# Designing a minibinder for a sigma-54 interaction domain

A binder at this site has to satisfy several kinds of chemistry at once. The target, a sigma-54 interaction domain-containing protein from Megasphaera, offers a helix rich in aromatic and aliphatic side chains, a β-strand with backbone groups available for pairing, and a scattering of charged and polar residues. Covering the oily surface releases water, but any polar group covered along with it needs a new partner. All the structures and binding outcomes described here come from computation, not experiment.

Target sequence: MQPGWGGLVRAFFKALWSLRQSRMAPGRTISPRSGMMAYYHLDDIIGTSPMMQQVKRLARIYAATESTILITGESGTGKEMMAQAIHNLSSRCHGPFIAINCGAVSESLLESELFGYTGGSFTGARRDGREGLFEAANGGTLFLDEIGDMPYNLQNHLLRVLQERSVRRLGAHNVIPIDVRIIAATNKDLEQAVQEHHFRLDLYYRLAVLLIYMPLLRQRREDVAVLVRTLLQRFNEQYGQPHDLGQDVLDYFQTLPWPGNVRQLANTIERLSLVVREEKITLPDLAWVLPNPPVVPDKNVRDRNLKAMTYDYIEKLYQDGKSVSDIAKELGISRSTIYRMRQKYQNKKDM

Starting minibinder, 90 residues: MSYPIRYIYYIPVTVTDDGKEIPVLMVIIMDIDTETGDILAEGYFYDKNDKQIKYIEAEDNENGIIVTFTDDDGNVVTLSEDDDPDETLN

Predicted structure:
């Protein structure tokens, strides 16, 4: 059974709205109708720690070459930002920058996206066919994110394209020459994946030409302060609500492991900027956004109004049909924190 | 020549049709014009068997988001973000 257009159109609008919001750089004022770029230049990657300075130095050196670059690091360390920065530093900065997540979809969809297809090459194909991403990136850069998740069968096809510097659309006889610089990224140990027969050895050596390792946020703790200040300033400008972050909160953030790295930090600061009504963000405010908030020595009742606002937002998400797990994921807090907040707030509200 | 940024998003959604919930994979290909900031998008909808069932296009420019598709009767339909799709579509 196929759904009608009404629901599909509504889902499409909602997704476009959400994606437009996520593409605007926090704290950077960009007109929606002007100056859209490969957003990130190297100077947009925040960090002055020795590890980040070395990574940026390597990025400048490698961007001047035509060699393939493999960026490794955990999720949320900024691999896509680095890939964009390298493109913008390169001789291909005026060419296209195309990105795809190799782990997000089925093998058949990934294949059709990368290599394209002729009209009528399979059921559901566009009548006039479609250009693949290698063709679309011609003269520019193709960023292969999560390359370690590429289905094994497609790795052989990718290898052939890289070796021959040409692509054939699905269902076509002719070969299309391409000139595409490759940047790949993964959070996986590709050498281990090769040993486990999940990744081809010949492809690995074709990708692992120039290597960049993105440090964990906990390996660059001295950068946390500048990241927090920069991100908070950007959200203050974006939402028009001036906030200041207390030194006690900053000191606490510097102690955390940040398993989601810079992305987790940015999401945490954004949530604080939205839920805190008062200008100054303090340690008790962290109960709304962190799974294991610090123990506050004094009883702090000044934040009861903030907790009520966060509870109201959680209740709205429940009314929209989201599960506790979905709400926890969206807010970046534990399920137990949500249960405690609802129980605690409900009891006080009834009193 | 424009030097577009292209992003591809894979978004599982559930669409309600006559009270039935239908799982659909929505694939959005978003091209961003680096000089104007204008966005061109294509939406592909796939069923649980990865069969394409619908196709939609969009522009996001100074006039806001405008979508265009061919309905089941073969008519080209254009909707803006200000339109209510429930009032315009049955």
């Amino acid at each position: 059974m196929q759904p009608g257009w009404g629901g599909l159109v509504r889902a499409f609008f909602k997704a476009l709205w959400s994606l437009r919001q996520s593409r605007m750089a926090p704290g950077r004022t960009i007109s929606p109708r002007s100056g859209m770029m490969a957003y990130y230049h190297l100077d947009d990657i925040i960090g002055t720690s020795p590890m980040m300075q070395q990574v940026k130095r390597l990025a400048r050196i490698y961007a001047a070459t035509e060699s393939t670059i493999l960026i490794t690091g955990e999720s949320g360390t900024g691999k896509e930002m680095m890939a964009q920065a390298i493109h913008n530093l390169s001789s291909r900065c005026h060419g296209p920058f195309i990105a795809i997540n190799c782990g997000a979809v089925s093998e058949s969809l990934l294949e059709s996206e990368l290599f394209g297809y002729t009209g009528g090459s399979f059921t559901g194909a566009r009548r006039d066919g479609r250009e693949g991403l290698f063709e679309a990136a011609n003269g520019g850069t193709l960023f292969l994110d999560e390359i370690g998740d590429m289905p094994y069968n497609l790795q052989n096809h990718l290898l052939r394209v890289l070796q021959e510097r040409s692509v054939r659309r699905l269902g076509a006889h002719n070969v299309i020459p391409i000139d595409v610089r490759i940047i790949a990224a993964t959070n996986k140990d590709l050498e281990q994946a090769v040993q486990e027969h999940h990744f081809r050895l010949d492809l690995y050596y074709r990708l692992a030409v120039l290597l960049i390792y993105m440090p964990l946020l906990r390996q660059r703790r001295e950068d946390v302060a500048v990241l927090v200040r920069t991100l908070l300033q950007r959200f203050n400008e974006q939402y028009g609500q001036p906030h200041d972050l207390g030194q006690d909160v900053l000191d606490y953030f510097q102690t955390l492991p940040w398993p989601g790295n810079v992305r987790q930090l940015a999401n945490t600061i954004e949530r604080l900027s939205l839920v805190v009504r008062e200008e100054k963000i303090t340690l008790p405010d962290l109960a709304w956004v962190l799974p294991n908030p610090p123990v506050v020595p004094d009883k702090n009742v000044r934040d009861r109004n903030l907790k009520a606002m966060t509870y109201d937002y959680i209740e709205k998400l429940y009314q929209d049909g989201k599960s506790v797990s979905d709400i926890a994921k969206e807010l970046g807090i534990s399920r137990s924190t949500i249960y405690r907040m609802r129980q605690k707030y409900q009891n006080k509200k009834d009193m | 020549m424009s030097y577009p940024i292209r992003y591809i998003y894979y978004i599982p959604v559930t669409v309600t049709d006559d009270g039935k919930e239908i799982p659909v994979l929505m694939v959005i290909i978003m091209d961003i014009d680096t000089e104007t900031g204008d966005i061109l998008a294509e939406g592909y909808f796939y069923d649980k068997n990865d069969k394409q069932i619908k196709y939609i296009e969009a522009e996001d420019n100074e006039n806001g988001i405008i979508v265009t598709f061919t309905d089941d009767d073969g008519n080209v339909v254009t909707l803006s973000e200000d339109d209510d799709p429930d009032e315009t579509l049955n």

In the starting model, the binder's sheet lies against the target helix that carries Trp5, Leu8, Phe12 and Leu16, while its first strand pairs with the target's Phe97 and Ala99. Substitutions always refer to the binder, and each trial is made on the best design so far and compared with it.

## The strand edge and the helix face

Trial 1 is Y3D/P85M. The binder's Tyr3, in a loop, rests on the target's His94 and Gly95, and Pro85, in the binder's helix, sits against target Val9. The variant performs about the same in silico and is set aside. Asp3 finds no lasting partner, while Met85 shifts to target Phe13. Either the old contacts matter little or the gains and losses cancel.

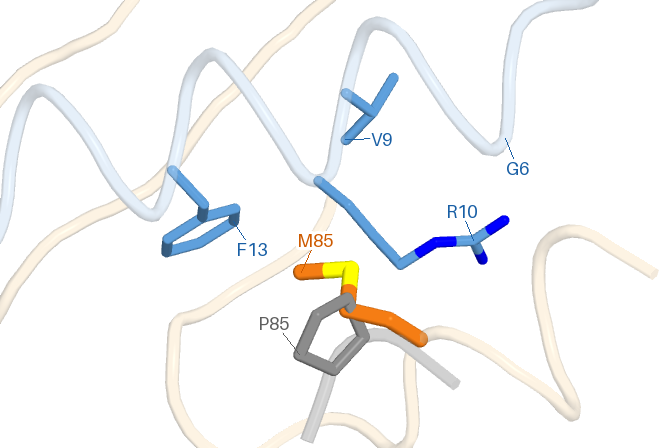
P85M beside target Val9, Arg10 and Phe13, with the old side chain in gray, the new one in orange and target residues in blue. Only one of the repeated predictions is pictured each time, with dashes for its possible hydrogen bonds; the text goes by what most predictions agree on, which may be fewer bonds.

Trial 2 is R6L/Y7K/A41I. On the binder's first strand, Arg6 pairs through its backbone with target Phe97 and Ala99 and touches Ile98, while Tyr7 lies against target Arg23 and Ala99 and hydrogen-bonds to Gln84. Ala41, on the third strand, only grazes target Leu16. The design ties in silico, and nothing is kept. Leu6 retains the Ile98 contact without the backbone bonds, and Lys7 merely brushes target Met37. Ile41 now meets target Phe12 and Leu16, so added hydrophobic contact may offset the losses.

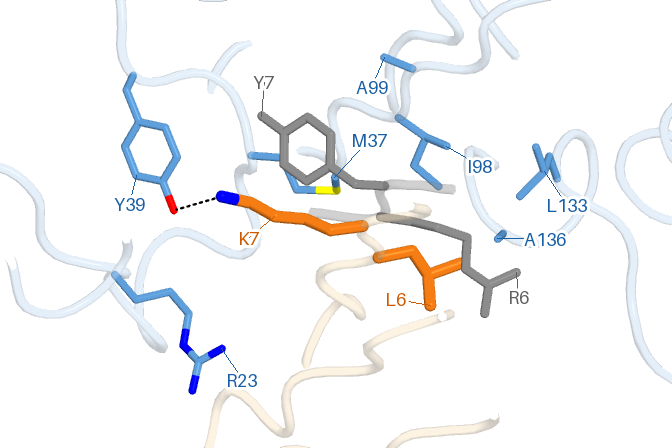
R6L and Y7K near target Arg23, Met37, Ile98 and Ala99.

Trial 3, Y3F/P4D/D60A, changes Tyr3 again, at target His94 and Gly95, along with Pro4, which skims target Pro96 and Phe97. Binder Asp60, on the fourth strand, forms salt bridges with target Arg20 and Arg33. Predicted binding is essentially unchanged, so the starting design stays. Phe3 has no stable contact, Asp4 remains marginal, and Ala60 touches Arg20 without the charge pairing. Binder Arg6 loses its backbone bonds, but Met30 and Ile39 gain contacts along the target helix, which may compensate.

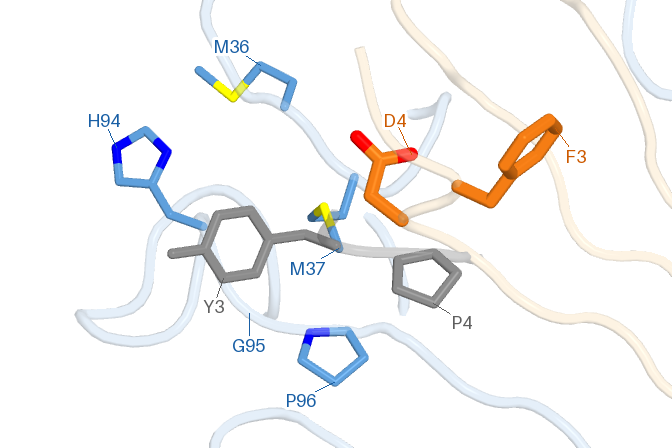
Y3F and P4D near target His94, Gly95 and Pro96.

Trial 4 is I8H/I28W. The binder's Ile8, on the first strand, sits against target Leu133, and Ile28, on the second, against target Phe12 and Leu16. This pair underperforms in silico and is dropped. The variant cannot be placed reliably on the target, so its contacts are unknown. Histidine brings polarity to a hydrophobic spot and tryptophan may be too bulky for the space beside the helix, but either could be responsible.

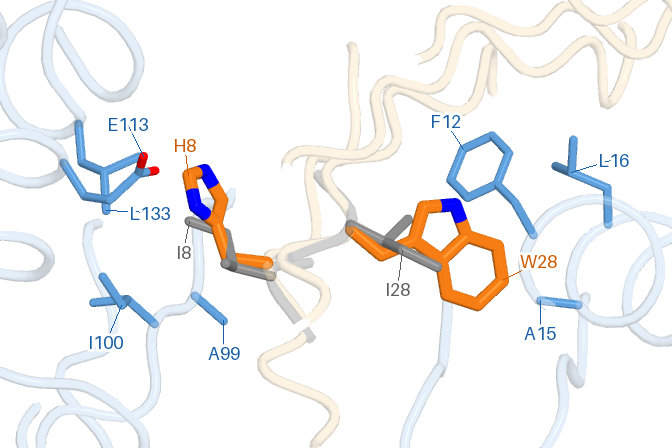
I8H and I28W with target Phe12, Leu16 and Leu133.

Trial 5 is Y10F/I56M. Binder Tyr10, on the first strand, contacts target Ala104 and Val105, and Ile56, on the fourth, contacts target Trp5 and Phe12. The result is level with the starting design in silico, and neither substitution is retained. Phe10 adds target Ile100 and Glu113 to its neighbors, and the flexible Met56 adds Leu8 and Val9. Touching more residues does not necessarily improve predicted binding.

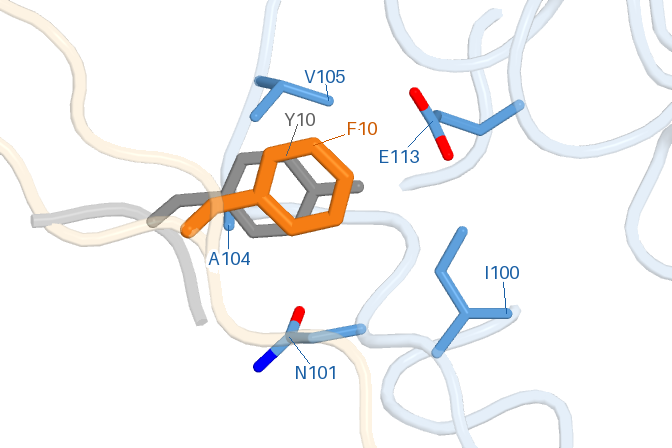
Y10F among target Ile100, Ala104, Val105 and Glu113.

Trial 6, Y55V/I56M/N61D, again replaces Ile56 at target Trp5 and Phe12. Its neighbor Tyr55 has only a glancing contact with Trp5, and the binder's loop residue Asn61 makes a backbone hydrogen bond to target Arg33. The variant shows no real change in silico and is not adopted. Met56 spreads over the helix as before, Val55 stays peripheral, and Asp61 only skirts Arg33. Placing an acid near an arginine does not guarantee a salt bridge.

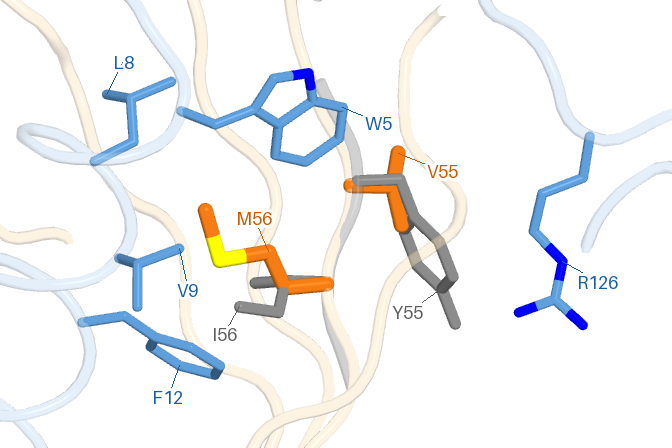
Y55V and I56M near target Trp5, Leu8, Val9 and Phe12.

## The loops and the polar rim

Trial 7 is T34I/D50S, both in binder loops. Thr34 lightly touches target Ala38, and Asp50 hydrogen-bonds to target Ser106. In silico the variant matches the starting design, which stays in place. Ile34 just reaches target Gly35 and Met36, while Ser50 preserves the bond to Ser106. A small neutral hydroxyl can apparently stand in for aspartate here.

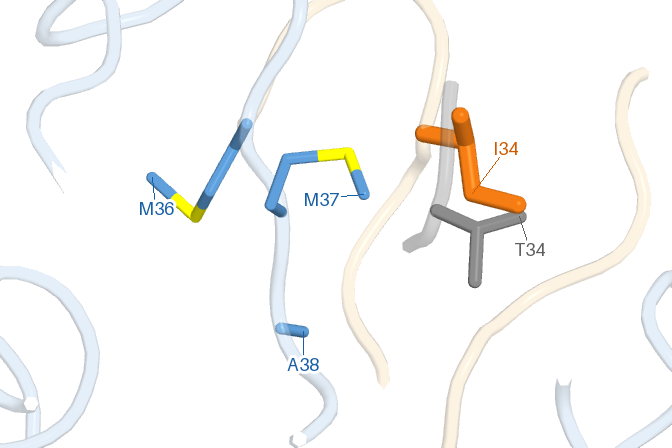
T34I beside target Met36, Met37 and Ala38.

Trial 8 is P4I/D50L/A58V. Binder Pro4 lies at the fringe of target Pro96 and Phe97, Asp50 bonds to target Ser106, and Ala58, on the fourth strand, sits against target Phe12. The combination underperforms in silico and is discarded. No dependable binding arrangement emerges. Leucine's side chain cannot hydrogen-bond to Ser106, and valine may crowd Phe12, but these effects cannot be separated from each other or from P4I.

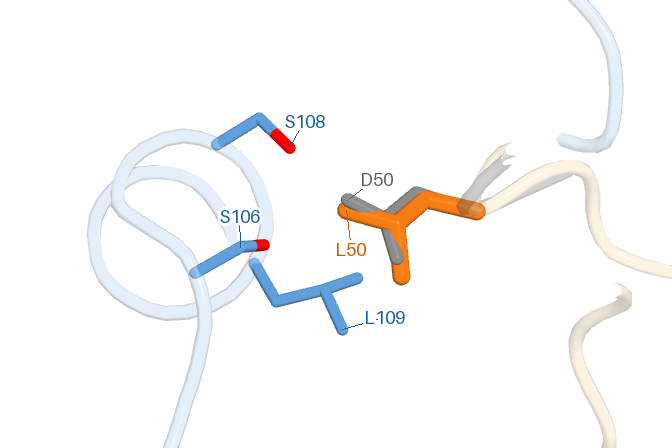
D50L near target Ser106, Ser108 and Leu109, with the variant laid onto the earlier design's pose.

Trial 9, T34N/Y44E, changes Thr34, at the edge of target Ala38, and third-strand Tyr44, which hydrogen-bonds to target Arg126 and Arg130 and lies against the latter. It comes out even in silico and is left behind. Asn34 settles against target Tyr39. Glu44 forms a salt bridge with Arg130 but also approaches target Glu113, so repulsion may cancel the attraction.

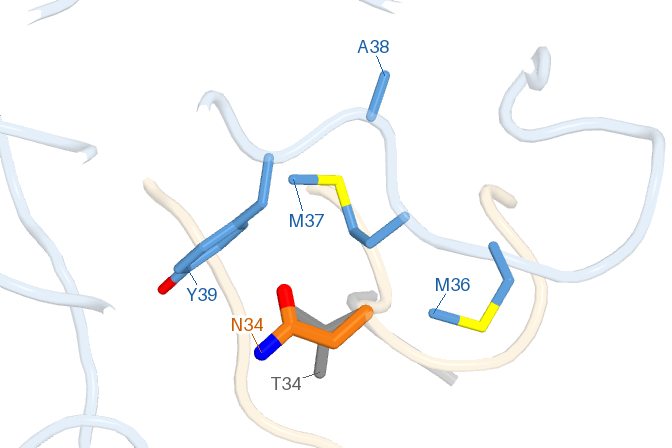
T34N near target Met36, Ala38 and Tyr39.

Trial 10 is Y7K/D50E. Binder Tyr7 contacts target Arg23, Ala99 and Gln84, and Asp50 has its bond to target Ser106. The pair outperforms the starting design in silico and becomes the best design so far. Lys7 forms a salt bridge with target Glu80. Glu50, a methylene longer than aspartate, bonds to both Ser106 and Ser108 of the target and lies against Leu109. Both changes plausibly help, though neither is tested alone. Lys7 does not reach Glu80 in trial 2, so its role seems to depend on the surrounding sequence.

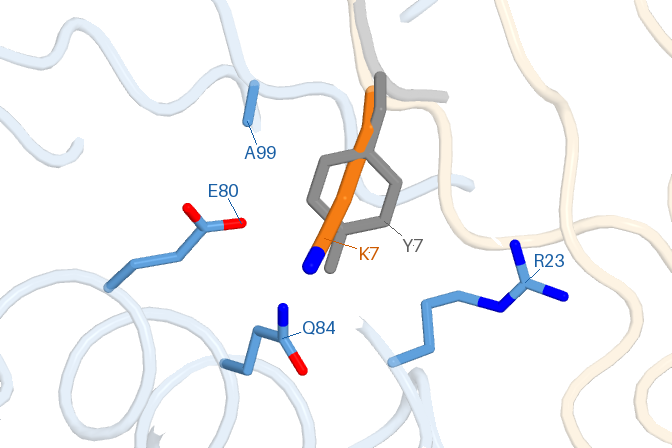
Y7K with target Arg23, Glu80, Gln84 and Ala99.

Trial 11, built on Y7K/D50E, is I39V/D83E. Binder Ile39, on the third strand, now rests on target Arg23, while Asp83, in a loop, has no persistent partner. Performance in silico is similar, and neither change is carried forward. The shorter Val39 largely withdraws from Arg23 as binder Met30 picks up that contact, perhaps covering the loss. Glu83 also finds no partner.

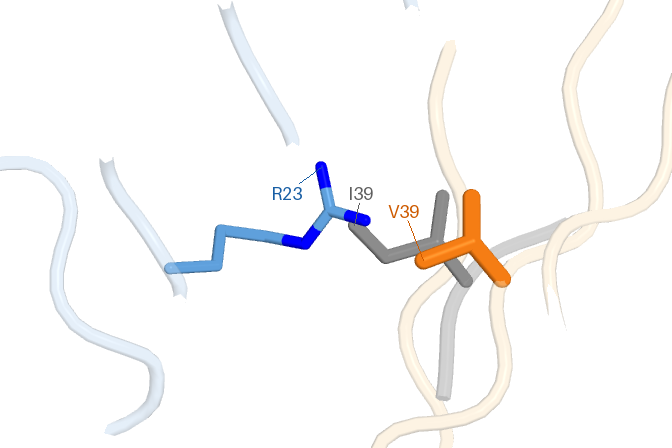
I39V beside target Arg23.

Trial 12 is E50R/D72N. Binder Glu50 engages target Ser106, Ser108 and Leu109, and the loop residue Asp72 currently hydrogen-bonds to target Trp5. The variant underperforms the best design so far in silico, so both acids stay. Arg50 makes no lasting contact, Asn72 only grazes Trp5, and binder Arg6 loses its backbone pairing. A long, positive hydrogen-bond donor probably fits the serine pair poorly, although D72N may share the blame.

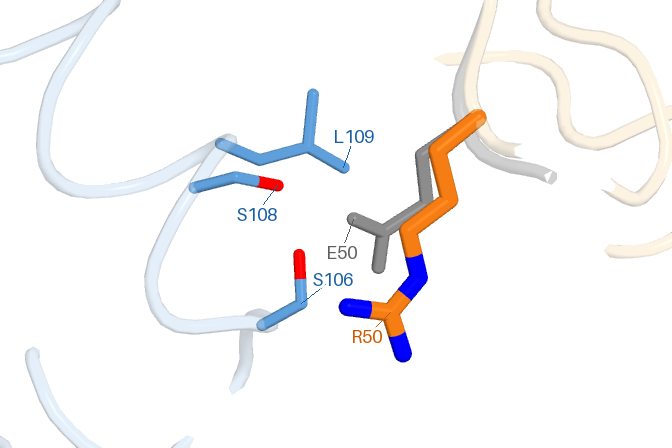
E50R near target Ser106, Ser108 and Leu109.

## The binder's first and second strands

Trial 13 is P4N/V27G/T34S. In the current model, binder Pro4 makes a backbone hydrogen bond with target Phe97, second-strand Val27 brushes target Glu113, and Thr34 lies against target Tyr39. This set outperforms the best design so far in silico, and all three substitutions are carried forward. Asn4 and Ser34 keep the old contacts and Gly27 has no steady one, so the changed residues do not explain the gain directly. Elsewhere, binder Ile8 gains a backbone bond to target Ala99, and Tyr10 a hydrogen bond to Glu113. The first strand may be seating better, despite some lost peripheral contacts and binder Lys7 drawing close to the like-charged target Arg23.

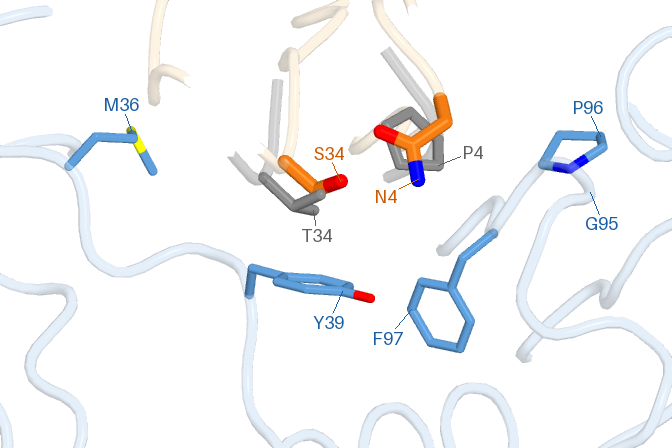
P4N and T34S near target Tyr39, Pro96 and Phe97.

Trial 14 is I29Y/M30E/D83E. On the binder's second strand, Ile29 scarcely reaches target Glu113 and Arg130, and Met30 lies against target Leu19. Asp83 has no stable contact. The variant outperforms its parent in silico and takes over as the best design so far. Tyr29 lies against Glu113 and Arg130 and hydrogen-bonds to the glutamate. Glu30 keeps the Leu19 contact and adds a salt bridge with target Arg23, which is no longer close to binder Lys7. Glu83 remains unengaged, making the two strand substitutions the likelier contributors.

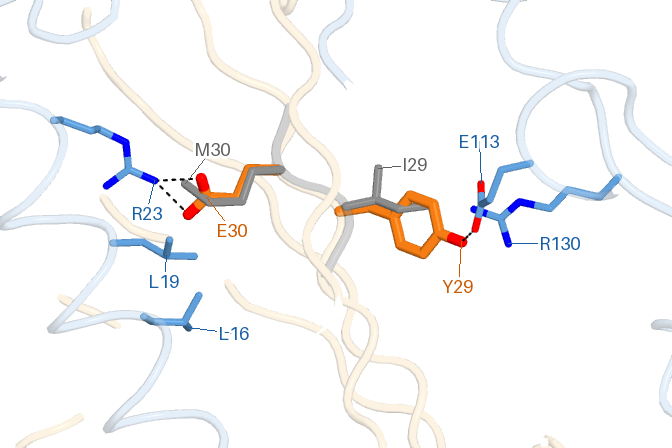
I29Y and M30E with target Leu19, Arg23, Glu113 and Arg130.

Trial 15 is Y10F/P12Q. Binder Tyr10 now contacts target Val105, Leu109 and Glu113 and hydrogen-bonds to Glu113, while Pro12, on the same strand, has no regular partner. In silico the pair underperforms, and it is not kept. Phe10 preserves the packing but lacks the hydroxyl for that bond, Gln12 gains nothing, and binder Tyr44 stops packing against target Arg130. Y10F is tolerated in trial 5, before the Glu113 bond exists, which suggests that the hydroxyl matters once it has a partner. An effect of P12Q on the strand's shape is also possible.

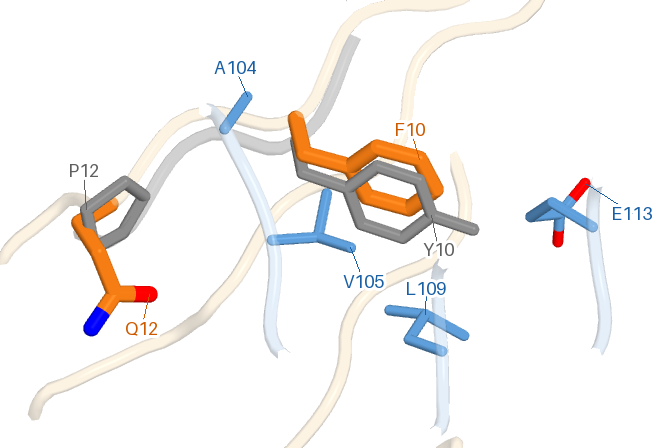
Y10F and P12Q near target Ala104, Val105, Leu109 and Glu113.

## The whole interface

The overall best design comes from trial 14 and carries P4N/Y7K/V27G/I29Y/M30E/T34S/D50E/D83E. It outperforms the starting design by a wide margin in silico, and its interface is modelled with confidence.

Final sequence: MSYNIRKIYYIPVTVTDDGKEIPVLMGIYEDIDSETGDILAEGYFYDKNEKQIKYIEAEDNENGIIVTFTDDDGNVVTLSEDEDPDETLN

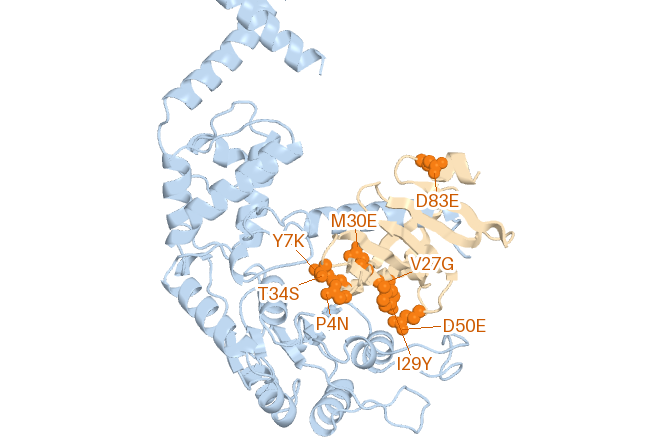
The final complex, with the target in pale blue, the binder in pale orange and side chains that differ from the start as orange spheres.

The predictions favor a hydrophobic sheet over the target's helix from Trp5 to Leu19, supplied by binder Met26, Ile28, Phe45, Ile56, Ala58, Ile65, Val67 and Phe69. Extra bulk on this face brings no computed gain, and the variants containing Trp28 or Val58 fare worse. Alongside it, binder positions 4, 6 and 8 pair through their backbones with target Phe97 and Ala99, and the aliphatic Ile8 covers target Leu133.

Around that core, the predictions favor polar side chains with enough reach to meet a specific partner: Lys7 for target Glu80, Glu30 for target Arg23, Glu50 for target Ser106 and Ser108, and tyrosines at 10 and 29 for target Glu113. Because these are all tested alongside other substitutions, their individual contributions remain inferences. The changes to be wary of are histidine at binder position 8, leucine or arginine at 50, an acid close to target Glu113, and removal of a tyrosine hydroxyl that already has a partner.